The target was a cysteine-rich CPCC domain-containing protein from Streptomyces.

Target sequence: MADLHLICDTCRKPIDGATGYLWVDNSQINAVVKAVAEWNRAHTIPEGEPLAGGRMCSATDLFSYPEAVQWQAHHHACDPSQDASAYSIQADRISTWRELLDWTAHLMEKEWLTHTDWDDVLRGIHGGQSRLVLAATN

Starting nanobody binder, numbered sequentially along its chain: EVQLVESGGGLVQTGDSLRLSCAASGSISRSNNVAWFRQAPGKQRELVARVAYLDNIVYADFAKVRFTISRDTAKQTVYLQMSSLRPEDTAVYYCAVRKRGVEYWGQGTQVTVSS

The two are predicted to dock like this:
């Protein structure tokens, strides 16, 4: 299998071995989970009413749906949130496609994964820039 | 900050299909909300479709069957595939993105459907 390099979101250089990680902010995930629950409660016609499934909000209100939390990749020294509560995966634990797939299977067991942009992580991108690249092998 | 530019509009006939594109020059991700709106002359701007994370998609009633919103974050582009176009679909179509609570709007692309 080809080796993968995770690219630091701050300095844009590869993260070697255990010098950095892929991570997501737990407090932001918890906030989004709560915001989605509240948004759904506020914008759904209750079951048993004559107009069940009808609109309960303006078109502009639908656009205000909560945003998902972005995964980040940093060297330890580049992490702007070093004391933040985070779910982290060391870069050397996702250095092959097989390891990334194994981590994905593990993460799919977590209810909170769906509130993050893990699908862009798998595509190897962050805001349109490459974030996972093939390492050159010798 | 995000700049949005729509393209792909034009004059078409009833029953035709048309694909609108919205190119983003800022950074967008699948965590951001993206949407298409439209505004016909003399009418208020109305939602056509919105995508939130997990492809949580909402369509206006007029669009549910005939239109498909999609996005490609690698290409930084949002799409609206329109089919079975009707004269009442004539409007300026706007792309919009909500990022960190801020709404960004394109300048719009004209779609005109003749009978």
């Amino acid at each position: 299998m080809a080796d993968l390099h995770l690219i630091c979101d701050t300095c844009r250089k590869p993260i070697d071995g255990a010098t950095g990680y892929l991570w997501v902010d737990n407090s932001q995930i918890n906030a989004v989970v709560k915001a989605v629950a509240e948004w759904n409660r506020a914008h759904t016609i209750p079951e048993g009413e004559p107009l069940a499934g009808g609109r309960m909000c303006s078109a502009t209100d639908l656009f205000s749906y909560p945003e998902a939390v972005q995964w980040q990749a940093h060297h330890h020294a580049c992490d702007p949130s070093q004391d933040a509560s985070a779910y982290s995966i060391q870069a050397d634990r996702i250095s092959t496609w097989r390891e990334l797939l194994d981590w994905t299977a593990h993460l799919m067991e977590k209810e909170w994964l769906t509130h993050t942009d893990w699908d862009d992580v798998l595509r190897g991108i962050h805001g349109g820039q490459s974030r996972l690249v093939l390492a050159a092998t010798n | 900050e995000v700049q949005l530019v729509e393209s792909g509009g034009g004059l078409v006939q009833t029953g035709d299909s048309l694909r609108l594109s919205c190119a983003a020059s800022g950074s967008i991700s699948r965590s951001n909300n993206v949407a298409w709106f439209r505004q016909a002359p003399g009418k208020q701007r109305e939602l056509v479709a919105r995508v939130a994370y997990l492809d949580n998609i909402v369509y206006a009633d007029f669009a549910k069957v005939r239109f498909t919103i999609s996005r490609d974050t690698a290409k930084q582009t949002v799409y609206l595939q329109m089919s079975s176009l009707r004269p009442e679909d004539t409007a300026v179509y706007y792309c919009a993105v909500r990022k960190r609570g801020v709404e960004y709007w394109g300048q719009g692309t004209q779609v005109t459907v003749s009978s």

All structures and binding effects described here were computed, and none was measured.

In round 1, the binder mutation N56Y was predicted to weaken the interaction with the target greatly. N56 had made no steady contact, and the tyrosine variant could not be placed reliably on the target, so the contacts left the loss unexplained. The starting design remained the running best.

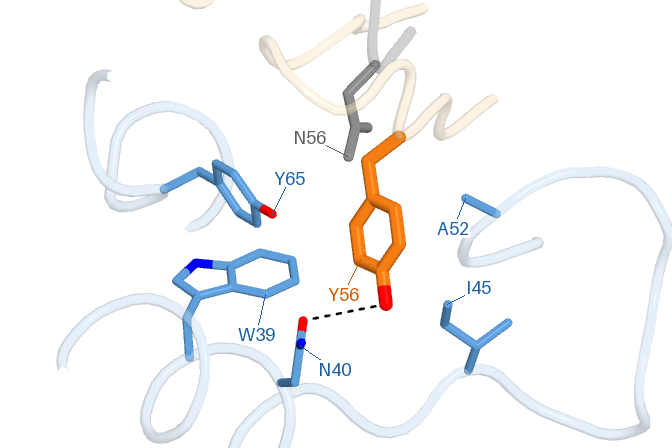
N56Y near target W39, N40 and Y65, with the old side chain gray, the new one orange and target residues blue. In every panel, a dashed line is a polar contact in that particular model; a bond that most other predictions lack is treated as absent in the text.

Round 2 combined S27E, S31R and V58L, which were predicted to be strongly destabilizing for binding. Binder S27 and S31 had hydrogen-bonded to the target backbone at G127 and A68, respectively, while V58 lay against target L62. The larger replacements may have crowded these sites, but no dependable complex emerged to show which mattered. All were discarded.

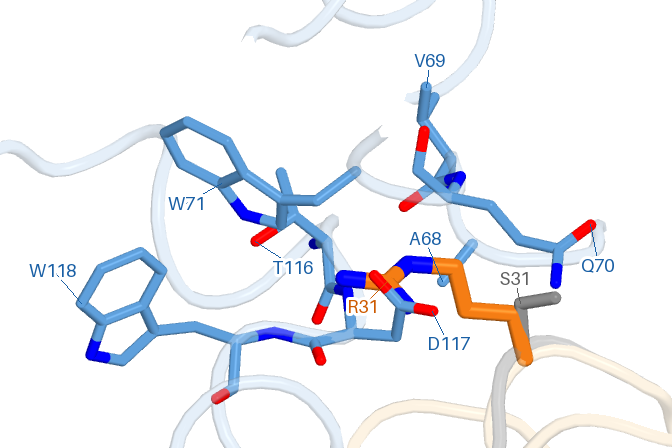
S31R laid onto the earlier pose, near target A68, Q70 and D117.

In round 3, the predicted consequence of R30I and A35L for complex formation was a large loss. Binder R30 had formed a salt bridge with target D119, and A35 had touched target F63. Isoleucine cannot pair with a charge, and leucine needs more room than alanine, but the variant's placement was too uncertain to test either explanation. Neither was kept.

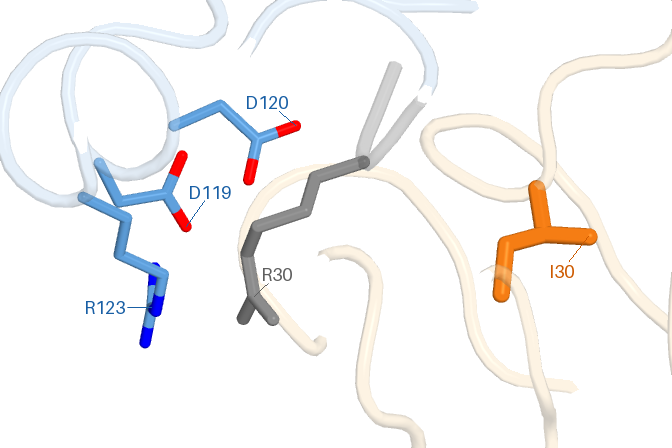
R30I laid onto the earlier pose, near target D119, D120 and R123.

In round 4, A96P and R100K in the binder's CDR3 loop favored predicted binding and gave a new running best. Proline packed against target F63 as alanine had, and lysine kept the backbone hydrogen bond to target E67. These unchanged contacts did not explain the gain.

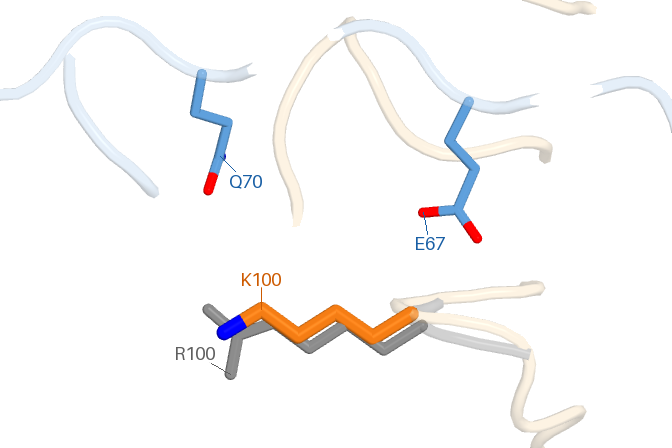
R100K beside target E67 and Q70.

In the round 5 variant, carrying R50F, A52N and K99M, the modelled interaction was strengthened, and all three were retained. Binder F50 gave up arginine's hydrogen bond to the target L62 backbone but still packed against L62 and F63, nonpolar partners suited to an aromatic ring. Binder N52 added a hydrogen bond to target Y65, while M99, like lysine, only grazed target E67. The binder also shifted, so no single mutation could be credited.

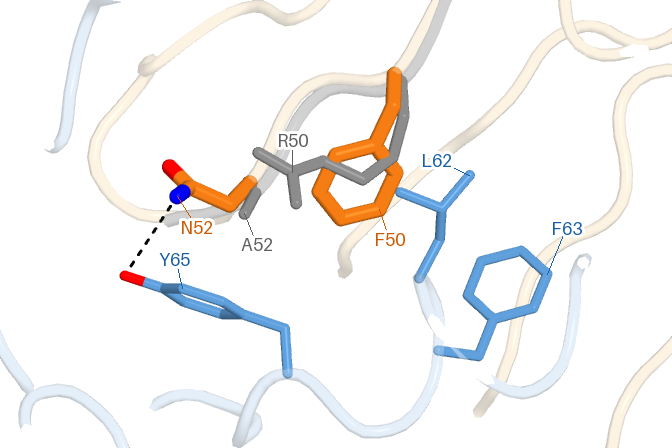
R50F and A52N near target L62, F63 and Y65, with the old binder laid onto the new pose.

Round 6 introduced K100Y, which was computed to stabilize binding and joined the running best. The backbone hydrogen bond to target E67 persisted, and tyrosine added packing against target Q70 and G127. Its broad ring probably covered surface that neither lysine nor arginine had used.

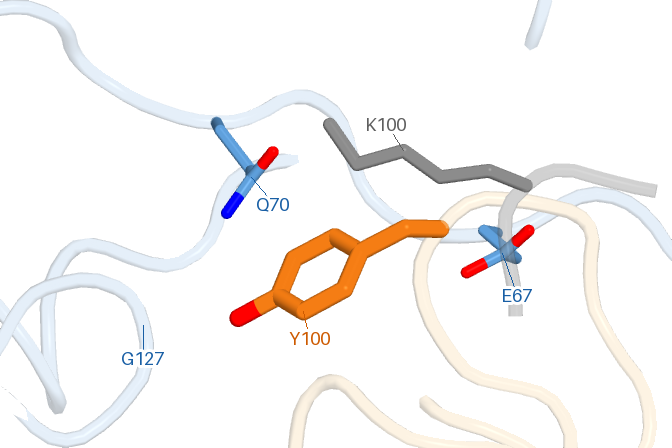
K100Y beside target E67, Q70 and G127.

In round 7, S31K and V102T brought a predicted gain in complex formation and were carried forward. Binder S31 had by then touched only target D117. Lysine reached target A68, D117 and D119 and hydrogen-bonded to the T114 backbone, its positive charge plausibly suiting this acidic patch. Binder position 102 made no steady contact before or after, although an indirect contribution could not be excluded.

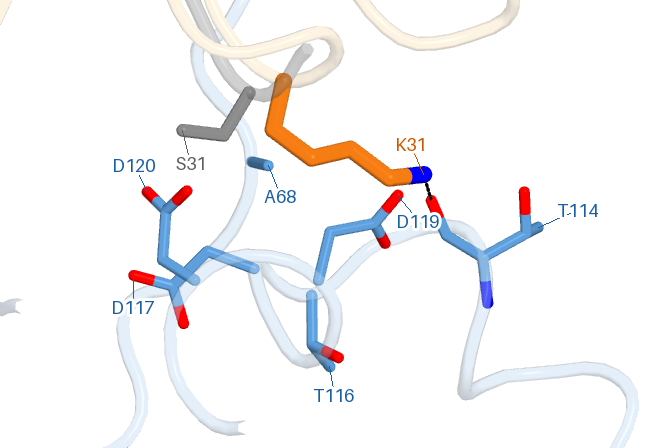
S31K among target A68, T114, D117 and D119.

In round 8, Y53H, R98I and Y100H strongly disfavored predicted binding and were dropped. Binder Y53 had nestled against target V36, Y65 through A68, and H115, hydrogen-bonding to the histidine. Binder R98 had formed a salt bridge with target E67, and Y100 had covered target Q70 and G127. Smaller rings and a lost charge may have undermined these sites together, though the variant gave no trustworthy pose.

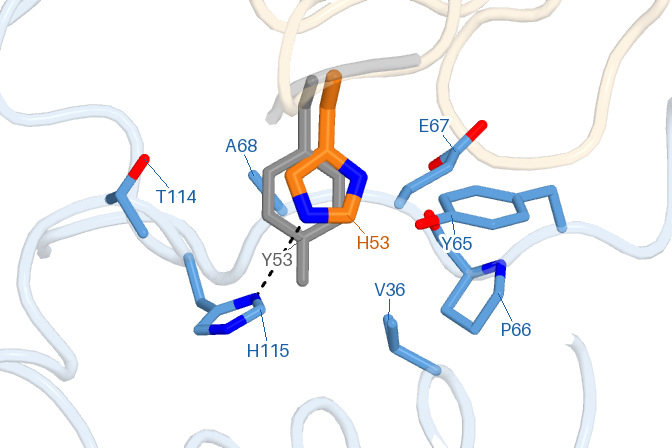
Y53H among target V36, Y65, P66 and H115.

With S27H in round 9, the predicted interaction was weakened, and serine stayed. It had lacked a steady contact, whereas histidine hydrogen-bonded to target D120 and touched I125 and G128. However, binder Y100 lost its packing against target G127, suggesting that the new contacts displaced a more useful one.

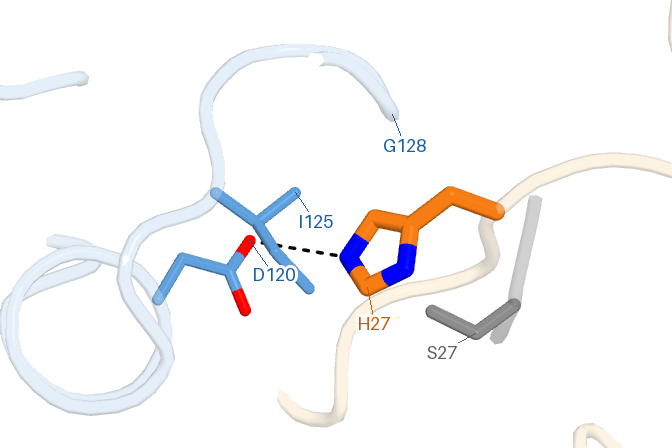
S27H beside target D120, I125 and G128.

Round 10 paired A35P with Y59L, and the computed verdict was destabilizing for binding. Binder position 35 switched from target F63 to L62, and binder N33 and F50 also lost their packing against F63. Proline, which lacks a backbone NH, may have disturbed the strand supporting this patch. Binder L59 merely brushed the target, where tyrosine had made no steady contact. The running best stood.

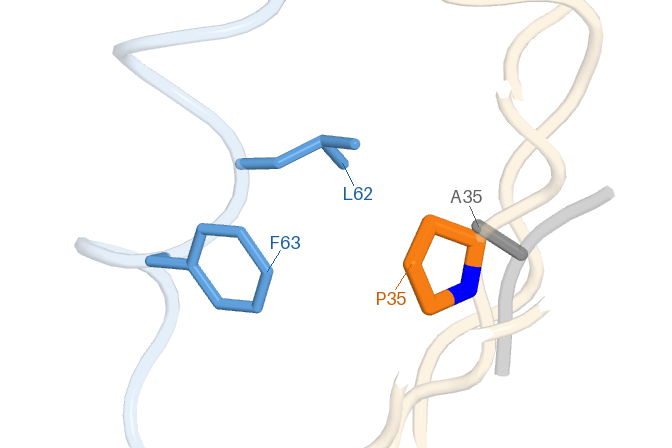
A35P beside target L62 and F63.

In round 11, Y53L and E103N caused a large predicted loss in complex formation and were rejected. Leucine lacked the ring and hydroxyl with which binder Y53 had engaged target H115 and its surroundings, while binder E103 had rested against target F63. No reliable pose was found. As in round 8, the result pointed to Y53 without isolating it.

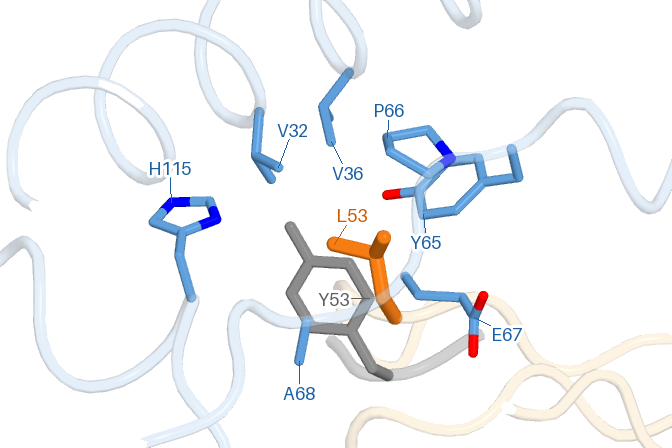
Y53L laid onto the earlier pose, near target V36, Y65 and H115.

In round 12, S29H and V58Y disfavored modelled binding and were set aside. Histidine lost serine's hydrogen bond to target D120, and binder position 58 traded target L51 for W39 and R55. The binder shifted, and its N33, F37 and Y100 each lost packing, perhaps to make room for the bulkier tyrosine.

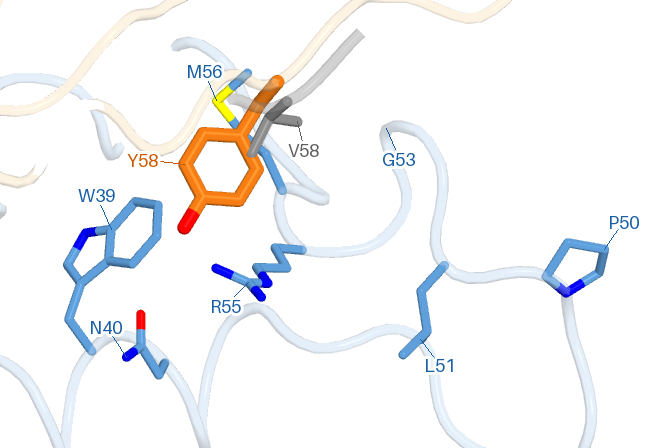
V58Y near target W39, L51 and R55.

In the round 13 variant, with Y59P and M99G, the predicted interaction was roughly preserved, leaving the running best unchanged. Binder P59 gained a backbone hydrogen bond with target C57, while G99, like methionine, scarcely met target E67. As the pose shifted, binder F37 exchanged target S58, A59 and L62 for F63, so gains and losses may have cancelled.

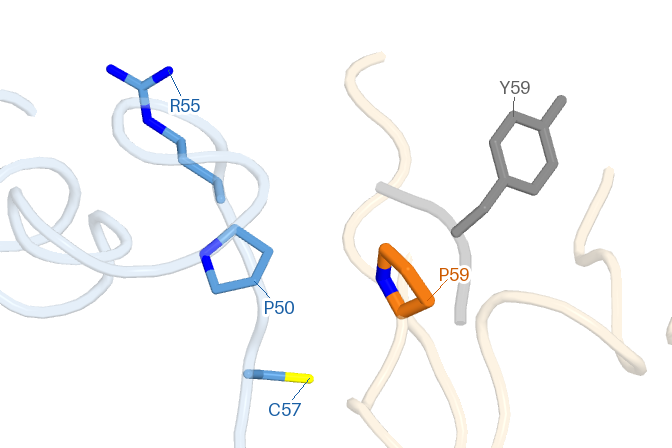
Y59P near target P50, R55 and C57.

Round 14 brought R30P, Y59L and R98Q, together predicted to be about neutral for binding and not adopted. Binder Q98 lost the salt bridge to target E67 but kept the packing against F63 and E67 and the hydrogen bond to the F63 backbone, suggesting that the charge was dispensable here. Binder P30 touched target R123 where arginine had skimmed D119, and binder L59 found no steady partner.

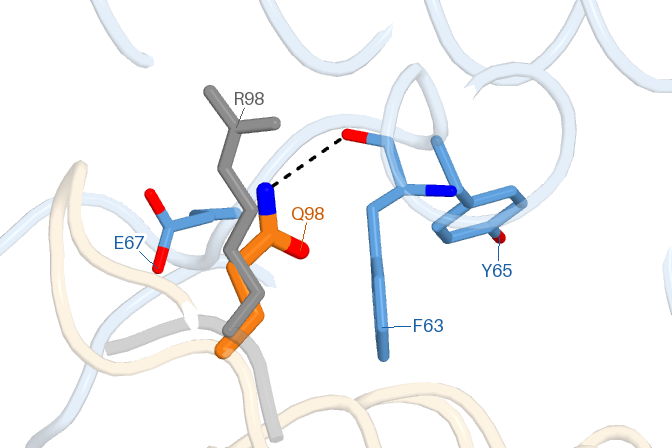
R98Q beside target F63, Y65 and E67.

In round 15, the computed consequence of N56E for complex formation was a loss, so asparagine remained. Both side chains only grazed target Y65, and glutamate also brushed target N40. The cost appeared to be indirect: binder N33 and A35 lost their packing against target F63, and N33 lost its hydrogen bond to the target Y65 backbone.

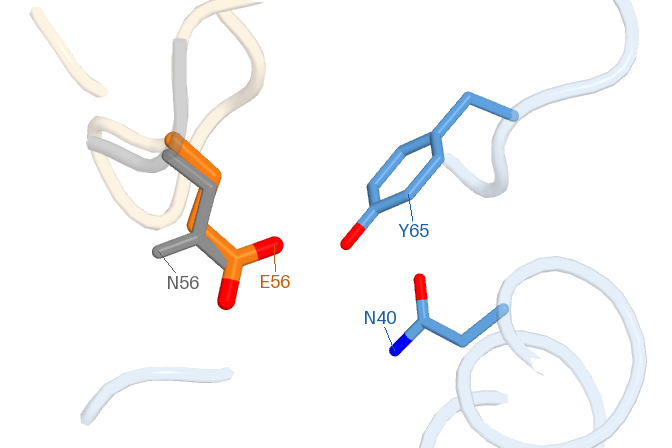
N56E near target N40 and Y65.

In round 16, N33S, F50M and N56D disfavored predicted binding and were not kept. The shorter S33 still touched target F63 but lost asparagine's hydrogen bonds to the Y65 and P66 backbone. Binder M50 exchanged target L62 for W39 as the pose shifted, and binder D56 stayed peripheral. A looser hold on this target segment was a plausible cause.

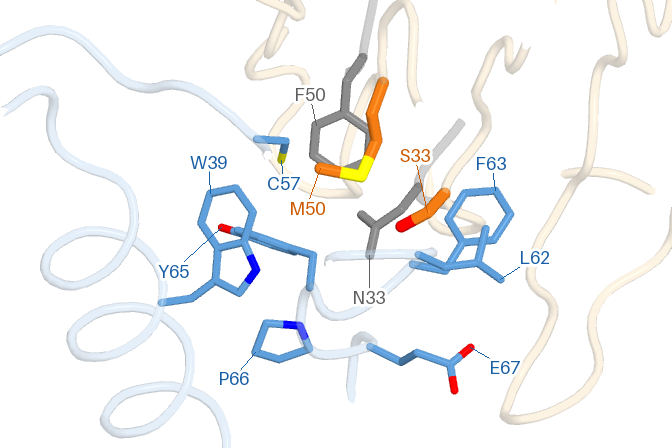
F50M and N33S near target W39, L62, F63, Y65 and P66.

The best design overall came from round 7 and was predicted to bind far better than the start. It carried S31K, R50F, A52N, A96P, K99M, R100Y and V102T.

Final sequence: EVQLVESGGGLVQTGDSLRLSCAASGSISRKNNVAWFRQAPGKQRELVAFVNYLDNIVYADFAKVRFTISRDTAKQTVYLQMSSLRPEDTAVYYCPVRMYGTEYWGQGTQVTVSS

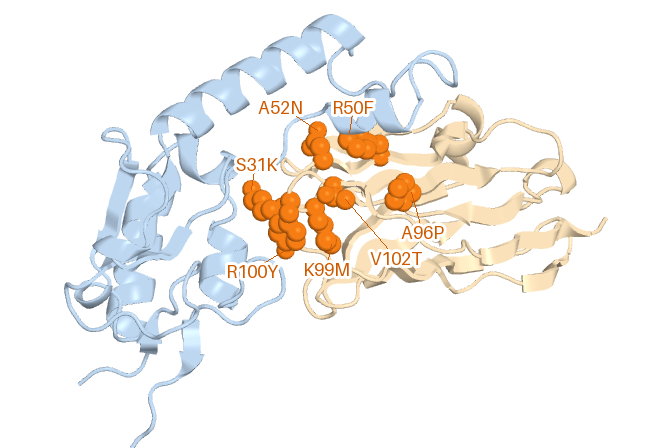
The final complex, with the target pale blue, the binder pale orange and side chains that differ from the start as orange spheres.

The predictions favored a binder that surrounded target L62, F63 and Y65 with nonpolar side chains, namely small A35 and P96 and larger F37, L47 and F50, backed by hydrogen bonds from N33 and N52. They also favored tyrosine at binder position 53 against target H115, tyrosine at 100 against target Q70 and G127, and probably lysine at 31 beside target D117 and D119. Binder position 98 appeared to suit a long hydrogen-bond donor, charged or not.

The predictions argued against histidine at binder position 27 and against tyrosine or glutamate at 56. Replacing binder Y53, shortening N33, or enlarging A35 or V58 also looked unfavorable, although these were tested only alongside other mutations. New contacts at the edge generally did not pay when they loosened the packing around target F63 or G127.